# Interface mutations in a minibinder against a gamma-butyrobetaine hydroxylase-like domain

Target sequence: MEQVILPDAINLEDDAVAILWEDAHRSPFPHRYLRLACPCANCVDEMSGKRTLDPDTVPREVKALDQMAVGKYGVQFLWSDAHYTGIYTYKVLRAACPCIICGEARASAKNSNGGSGSESGGG

Starting minibinder, 94 residues: QKRFVFVVKSADDADKVIDKLRRESPVASSSEFIKFTRWARKLLLVLLEKHGGAPLRVEVDLNKDGSFIATITDKNGKIYILDTKNGKAHSFNQ

This is the structural model for those sequences.
């Protein structure tokens, strides 16, 4: 039974949206990285699943200005470009942790499992 | 249901929108109402800053159950929608 690891804290730092998880792991998501990964219907076509957000419309200096929990499963951000409609689930956020340790763990799992069935990657 | 229209040029104007919602809402003390009005105020301030203080047109439809739809139109005619009916912020950005 897969358990969703929950955040203990979501801190909006100058360089990153930093999530401290309940297992003590820390995920430093660059602001623009998360903004470009927004899953809302304005950023991803719900019919095709393709990302429709043009990265050139997102300022280089975009930052998360506020955050709001959605249920017990996710978070919304208010972005400095006035974008606010994406709900990022904790499951997706943890799976997308940009740190080197998590990146290596994802690469190792792919090699060990032979690549059967791709997880939904990408935003 | 009730409909209110505002021109928002400042933080004080944004506060007037929130104060009107608080006075008219049957659920003004609920945590959901407080959370969504806080979010609405911040969205108005972000949009004011983005447009150099240019006026925003804000239309609010307040339902009898206390849910509301705030429709914000910026100087370029772009529309931003906060719809609290399902306990989430929604957008029909076109």
């Amino acid at each position: 039974m897969e358990q969703v690891i929950l955040p203990d804290a979501i801190n909006l730092e100058d360089d990153a949206v930093a999530i401290l998880w309940e297992d003590a792991h820390r995920s430093p998501f660059p602001h623009r990285y998360l903004r470009l990964a927004c899953p809302c219907a304005n950023c991803v076509d719900e019919m095709s699943g393709k990302r429709t957000l043009d990265p050139d419309t997102v300022p280089r200096e975009v930052k998360a200005l506020d955050q709001m929990a959605v249920g017990k499963y996710g978070v919304q951000f208010l972005w400095s470009d006035a974008h606010y409609t994406g709900i990022y689930t904790y499951k997706v956020l943890r799976a997308a942790c940009p740190c080197i340790i998590c990146g290596e763990a994802r690469a190792s799992a792919k090699n060990s499992n032979g690549g059967s069935g791709s997880e939904s990657g990408g935003g | 249901q009730k409909r209110f229209v505002f021109v928002v040029k400042s933080a004080d104007d944004a506060d007037k929108v929130i104060d009107k919602l608080r006075r008219e809402s049957p659920v003004a003390s609920s945590s959901e109402f407080i959370k969504f009005t806080r979010w609405a105020r911040k969205l108005l301030l972000v949009l004011l800053e983005k447009h150099g203080g240019a006026p925003l047109r804000v239309e609010v439809d307040l339902n009898k159950d206390g849910s509301f739809i705030a429709t914000i139109t910026d100087k370029n005619g772009k529309i931003y929608i906060l719809d609290t009916k399902n306990g989430k912020a929604h957008s029909f950005n076109q």

The target is a gamma-butyrobetaine hydroxylase-like N-terminal domain-containing protein from Chloroflexota. The site centers on its strand residues L65 to V70 and Q76 to L78, together with loop residues A82 and Y84. It offers nonpolar side chains, such as M68 and L78, beside the acidic D66.

The starting binder meets this surface mainly through helix 2, while I81 in its strand 4 forms a backbone hydrogen bond with target Y84. Every structure and every verdict on binding here comes from computation, with no experimental measurement behind it. Each trial is compared with the reference, the best design up to that point.

## 1. Position 39

Mutating W to T at position 39 is inferior by the score. In helix 2 of the reference, W39 lies against target Q67, M68, Q76, F77, L78 and Y84. With threonine, the binder cannot be placed reliably, probably because so small a side chain leaves this broad patch uncovered.

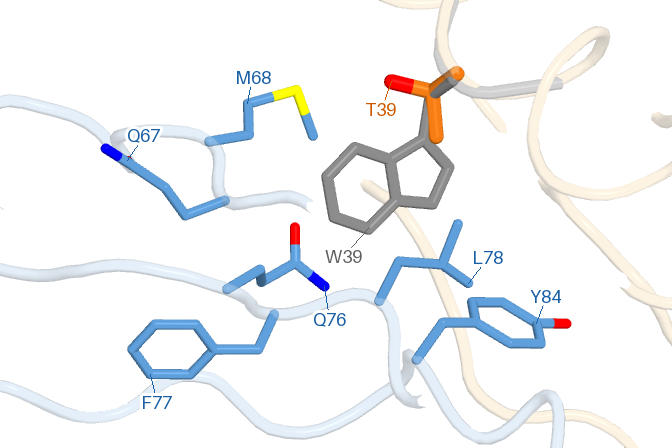
W (gray) to T (orange) at position 39, overlaid on the reference pose, with target Q67, M68, Q76, F77, L78 and Y84 in blue. Here and below, any dashes link polar atoms that lie close in one sampled model; the text goes by what most predictions agree on, which may be fewer bonds.

## 2. Position 43

L to W at position 43 comes out behind in the prediction. This helix 2 leucine only grazes target L78 and A82, and the variant has no dependable binding mode. Light contact need not mean spare room: the indole may be too bulky to fit.

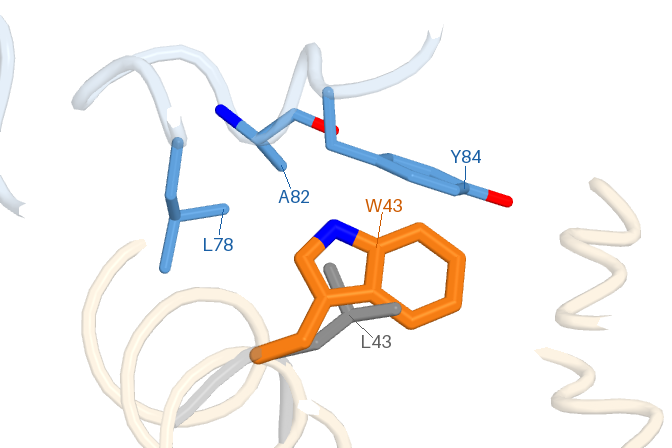
L to W at position 43, overlaid on the reference pose, with target L78, A82 and Y84.

## 3. Position 38

The score rates R to W at position 38 inferior. The helix 2 arginine sits at the fringe of target D66, Q67 and M68, and its replacement leaves the complex uncertain. A rigid, neutral ring plausibly suits the surroundings of D66 less well than a flexible, positive side chain.

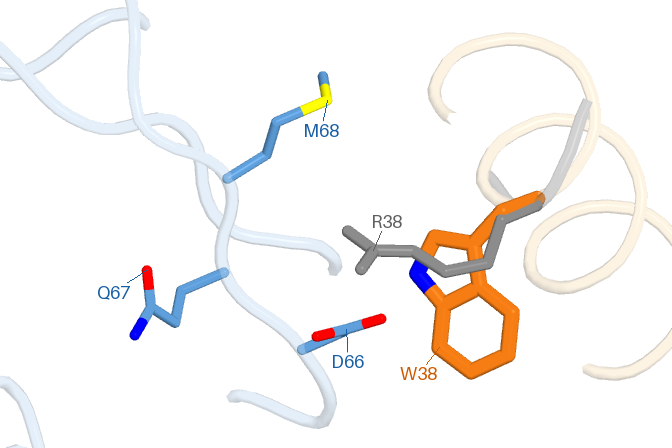
R to W at position 38, overlaid on the reference pose, with target D66, Q67 and M68.

## 4. Position 39

W to Y at position 39 comes out about level, so the reference stays. Tyrosine contacts target D66, M68 and L78 in a shifted pose. Binder Y80 gains contact with target Y84, while binder K35 leaves target M68. A smaller aromatic ring appears acceptable, with gains perhaps offsetting losses.

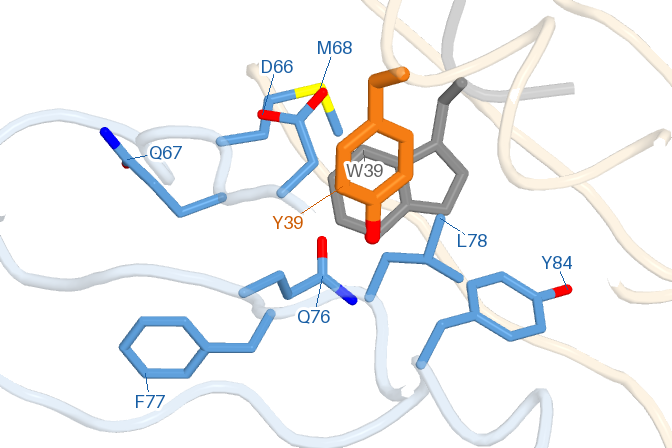
W to Y at position 39, with target D66, Q67, M68, Q76, F77, L78 and Y84.

## 5. Positions 39, 42 and 82

Together, W to F at position 39, K to H at position 42 and L to N at position 82 are superior by the score, and this variant becomes the reference. F39 covers the same target patch as tryptophan and adds D66. Farther along helix 2, the salt bridge from K42 to target D66 gives way to a histidine that hydrogen bonds to D66 and rests against target L65 and L78. In strand 4, N82 meets target Y84 more fully than leucine does in the starting design.

The pose also shifts. Binder R38 and Y80 gain hydrogen bonds to the target backbone at Q67 and A82, respectively, and binder L43 settles against target L78. The helix seems to fit better, but this trial cannot assign the gain to any one mutation.

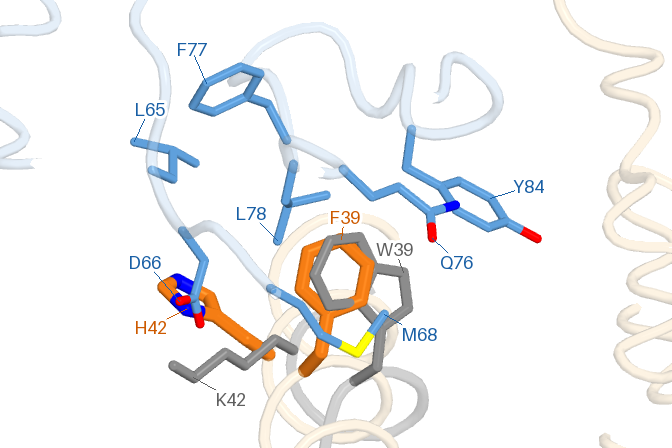
W to F at position 39 and K to H at position 42, with target L65, D66, M68, Q76, F77, L78 and Y84.

## 6. Position 90

H to T at position 90 makes little difference to the score and is not kept. This loop histidine hydrogen bonds to target N42, whereas threonine finds no consistent partner. Elsewhere, binder S91 gains contact with target T85 and binder L43 loses target L78, among other exchanges. The histidine's bond appears dispensable.

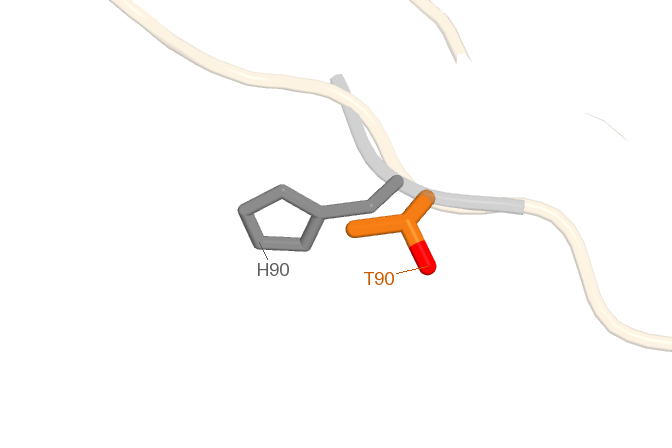
H to T at position 90, with the reference overlaid on the new pose and no target residue near enough to draw.

## 7. Position 43

With L to Y at position 43, the design comes out far behind in the prediction. Leucine now nestles against target L78 and Y84, and tyrosine yields no trustworthy placement. Together with the tryptophan result, this suggests a space too tight for large aromatic rings.

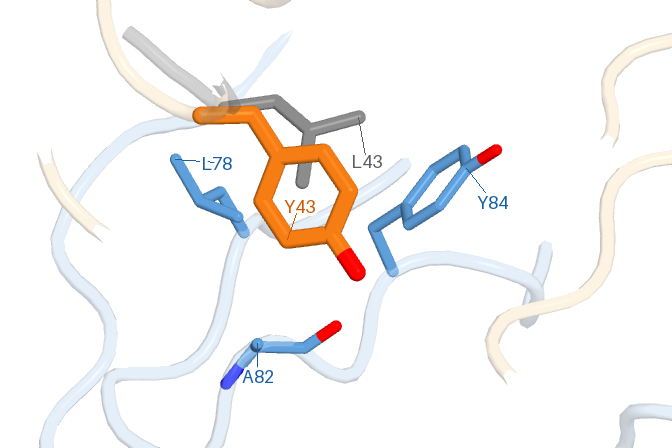
L to Y at position 43, overlaid on the reference pose, with target L78, A82 and Y84.

## 8. Position 80

Y to F at position 80 roughly ties with the reference, which is retained. The strand 4 ring stays against target Y84 but loses its packing and hydrogen bond at target A82. Binder K50 picks up contact with that alanine, while some packing elsewhere lapses. The hydroxyl seems to add little overall.

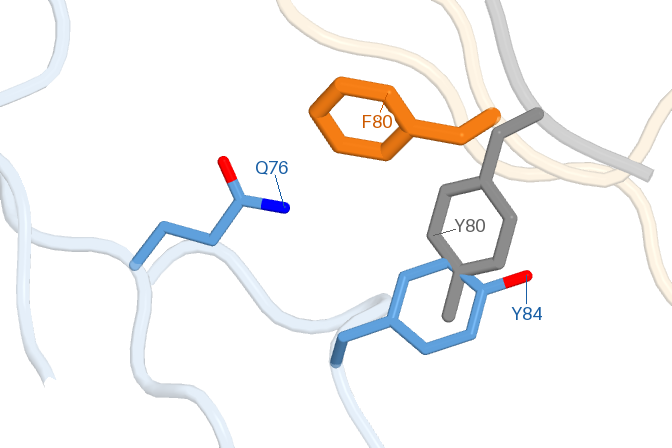
Y to F at position 80, with target Q76 and Y84 and the reference overlaid on the new pose.

## 9. Position 38

R to K at position 38 is far inferior by the score. In the reference, arginine forms a salt bridge with target D66 and a hydrogen bond to the backbone of target Q67. Lysine keeps the charge, yet the binder's position becomes uncertain. The longer reach and multiple hydrogen bond donors of arginine probably let it engage both partners at once.

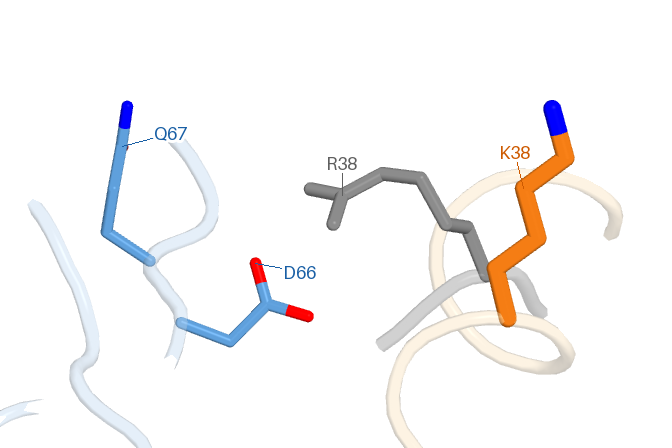
R to K at position 38, with target D66 and Q67.

## 10. Position 39

The prediction puts F to H at position 39 far behind. Phenylalanine spans the target patch around M68, F77 and L78, whereas histidine gives no convincing complex. Aromatic character alone seems insufficient, as the smaller, more polar imidazole is a poor match for nonpolar surface.

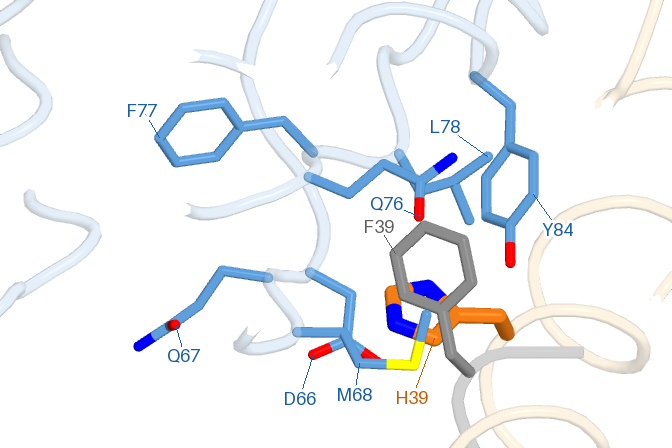
F to H at position 39, with target D66, Q67, M68, Q76, F77, L78 and Y84.

## 11. Position 42

Mutating H to E at position 42 gives an inferior score. Histidine combines a hydrogen bond to target D66 with packing against target L65 and L78, while the glutamate variant has no well-defined pose. Repulsion from D66 is a likely cause, since lysine and histidine both pair with that aspartate.

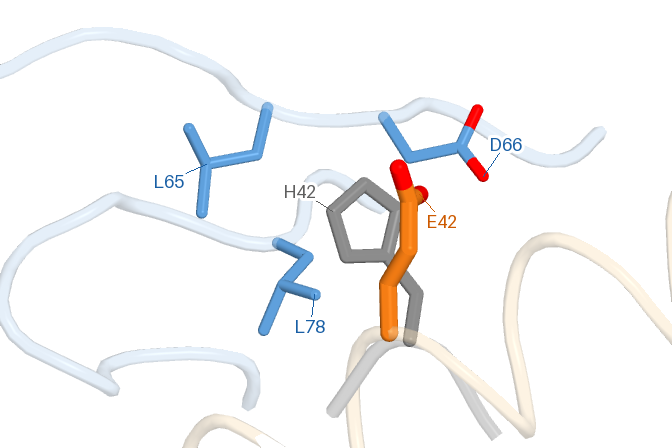
H to E at position 42, with target L65, D66 and L78.

## 12. Positions 80, 82 and 87

Combining Y to W at position 80, N to R at position 82 and G to L at position 87 leaves the score about even, and none is carried forward. In a shifted pose, W80 keeps target Y84 but loses A82, R82 contacts target M68 in place of Y84, and loop residue L87 makes a backbone hydrogen bond to target Y73. Binder I79 gains a backbone bond to target Y84, while binder K50 loses its bond to the backbone of target D81. The interface appears rearranged without net benefit, and the individual effects remain unresolved.

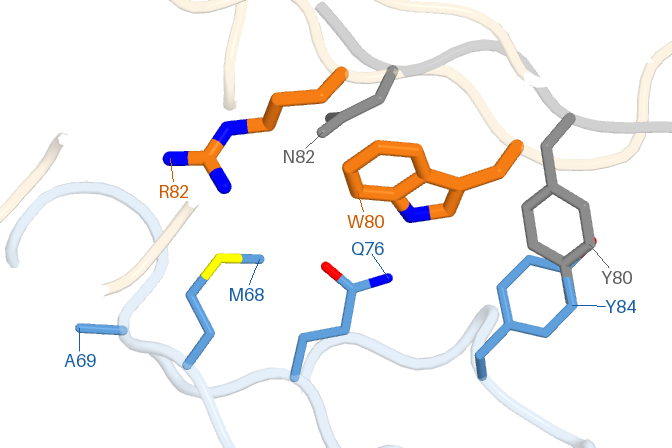
Y to W at position 80 and N to R at position 82, with target M68, A69, Q76 and Y84 and the reference overlaid on the new pose.

## 13. Position 36

F to K at position 36 comes out ahead in the prediction and joins the reference. Both side chains lean on target M68 from helix 2. Binder Y80 loses its hydrogen bond to target A82, and binder N82 its packing with target Y84, so the contacts do not explain the gain. Possibly lysine suits a partly exposed position, packing with its carbon chain while its charge faces water.

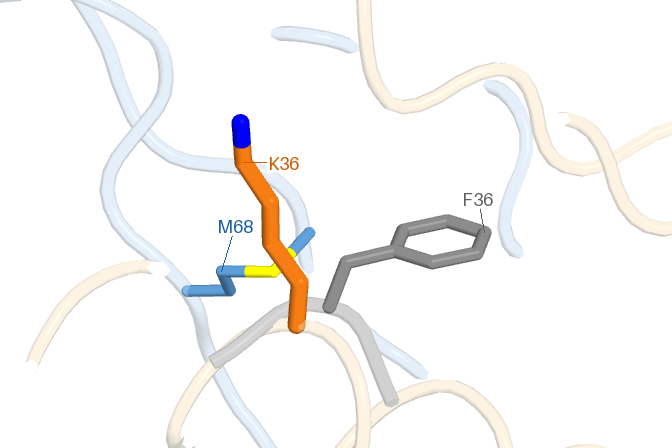
F to K at position 36, with target M68.

## 14. Position 46

By the score, V to L at position 46 is inferior. The helix 2 valine contacts target L78 and A82. Leucine keeps these and also reaches target L65, but the pose moves. The longer side chain may push the helix out of its preferred seat, outweighing the added contact.

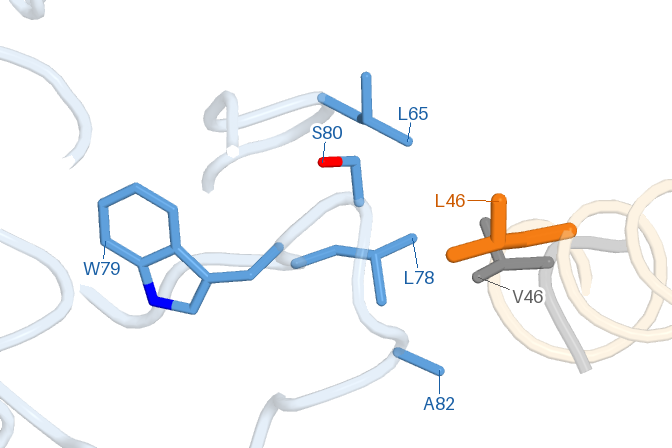
V to L at position 46, with target L65, L78, W79, S80 and A82.

## 15. Position 39

F to L at position 39 falls far behind in the prediction. Phenylalanine lies across target D66 to M68 and Q76 to L78, and no reliable arrangement emerges with leucine. Hydrophobicity alone therefore seems inadequate. The residues that fare well here, F, W and Y, share a flat, six-membered carbon ring.

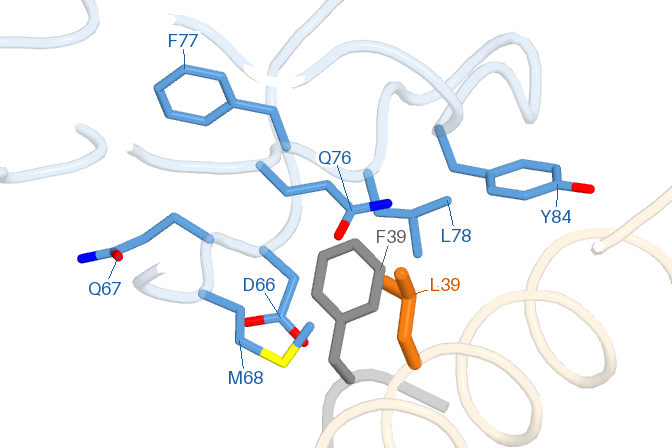
F to L at position 39, with target D66, Q67, M68, Q76, F77, L78 and Y84.

## 16. Position 36

The variant with K to W at position 36 is inferior by the score. Tryptophan still touches target M68, but binder Y80 loses its packing against target Y84. Both aromatic residues examined here trail lysine, which suggests that extra nonpolar bulk brings no benefit at this position.

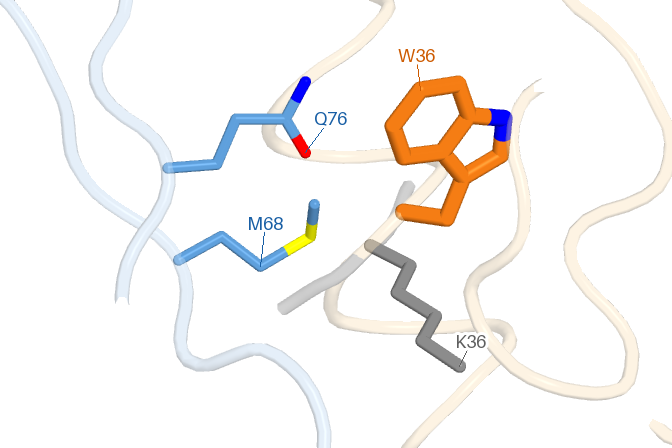
K to W at position 36, with target M68 and Q76.

## 17. Position 82

N to L at position 82 is superior by the score and is carried forward, restoring the starting residue. Asparagine only brushes target Y84 at this stage, whereas leucine sits against it, plausibly a better nonpolar partner for the ring. This hints that the gain in trial 5 comes from the helix mutations, although the surrounding sequence now differs.

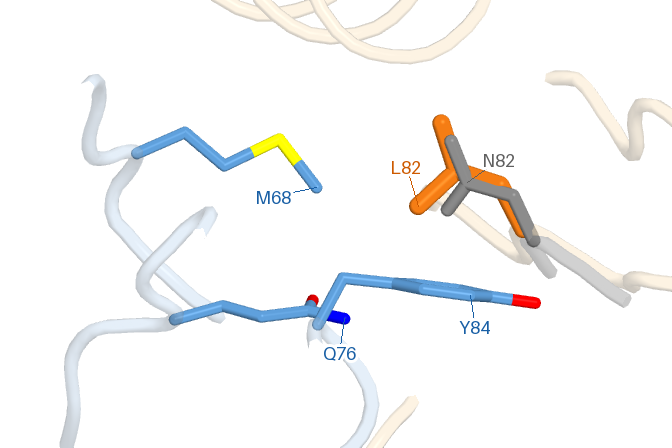
N to L at position 82, with target M68, Q76 and Y84.

## 18. Position 92

F to K at position 92 is about level in the prediction and is not adopted. This loop phenylalanine has only marginal contact with target E46. Lysine forms no lasting interaction despite its complementary charge, and a new backbone hydrogen bond from binder H90 to target Y84 brings no clear advantage.

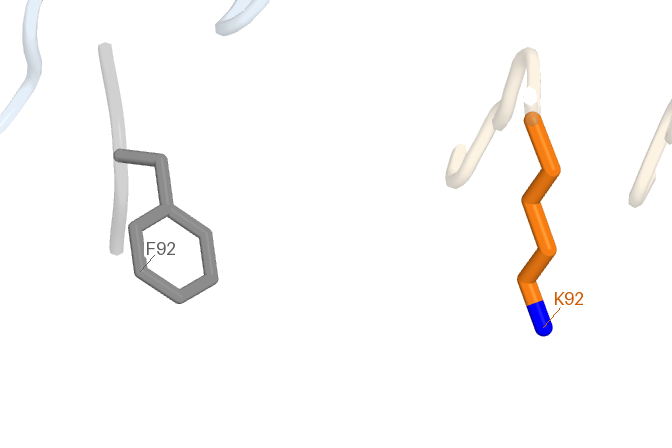
F to K at position 92, with the reference overlaid on the new pose and no target residue near enough to draw.

## 19. Position 92

F to L at position 92 scores on a par with the reference, which stands. Like lysine, leucine makes no persistent contact with the target. Similar results for aromatic, charged and aliphatic residues suggest that this position contributes little to the interface.

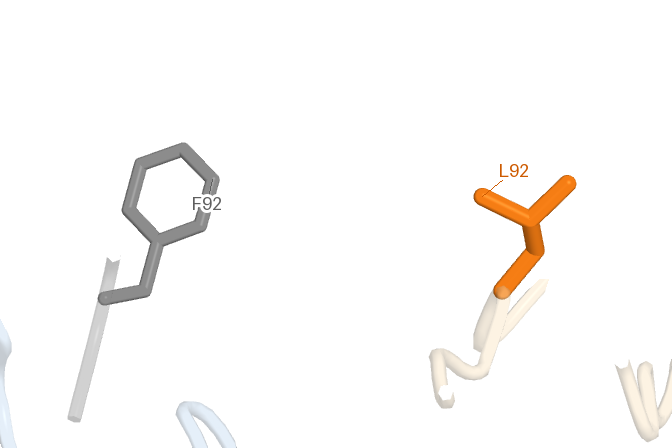
F to L at position 92, with the reference overlaid on the new pose and no target residue within drawing range.

## The final design and what the target favors

The best design overall is: QKRFVFVVKSADDADKVIDKLRRESPVASSSEFIKKTRFARHLLLVLLEKHGGAPLRVEVDLNKDGSFIATITDKNGKIYILDTKNGKAHSFNQ

It differs from the start by F to K at position 36, W to F at position 39 and K to H at position 42. It is far superior to the starting design by the score, and its interface is predicted with confidence.

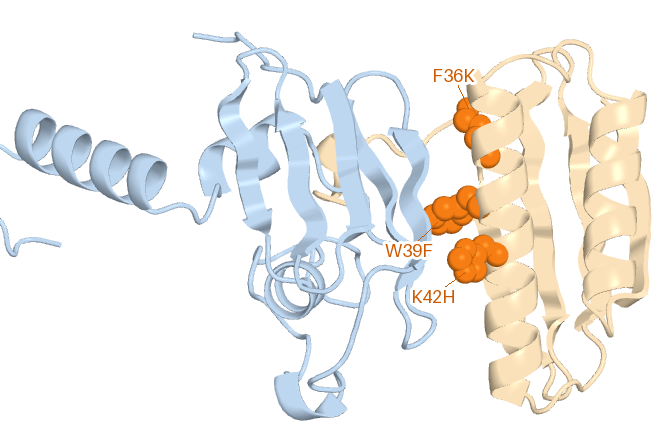
The whole final complex, with the target in pale blue, the binder in pale orange and side chains that differ from the start as orange spheres.

The predictions favor a binder helix that lays phenylalanine at position 39 across the target strands around M68 and L78, with tryptophan and tyrosine workable in the starting context. Beside it, binder R38 and H42 engage target D66, the arginine also bonding to the backbone of target Q67. Modestly sized aliphatic residues, binder L43 and V46, suit the surface formed by target L78, A82 and Y84, and lysine is preferred at position 36. In strand 4, an aromatic residue at 80, the backbone of I81 and leucine at 82 converge on target Y84, while binder K88 adds a backbone hydrogen bond to target Y73.

The predictions disfavor threonine, histidine or leucine at binder position 39, replacement of R38 even by lysine, a negative charge at 42, large rings at 36 or 43, and the longer leucine at 46. Loop positions 90 and 92 tolerate the mutations tried but gain nothing from them.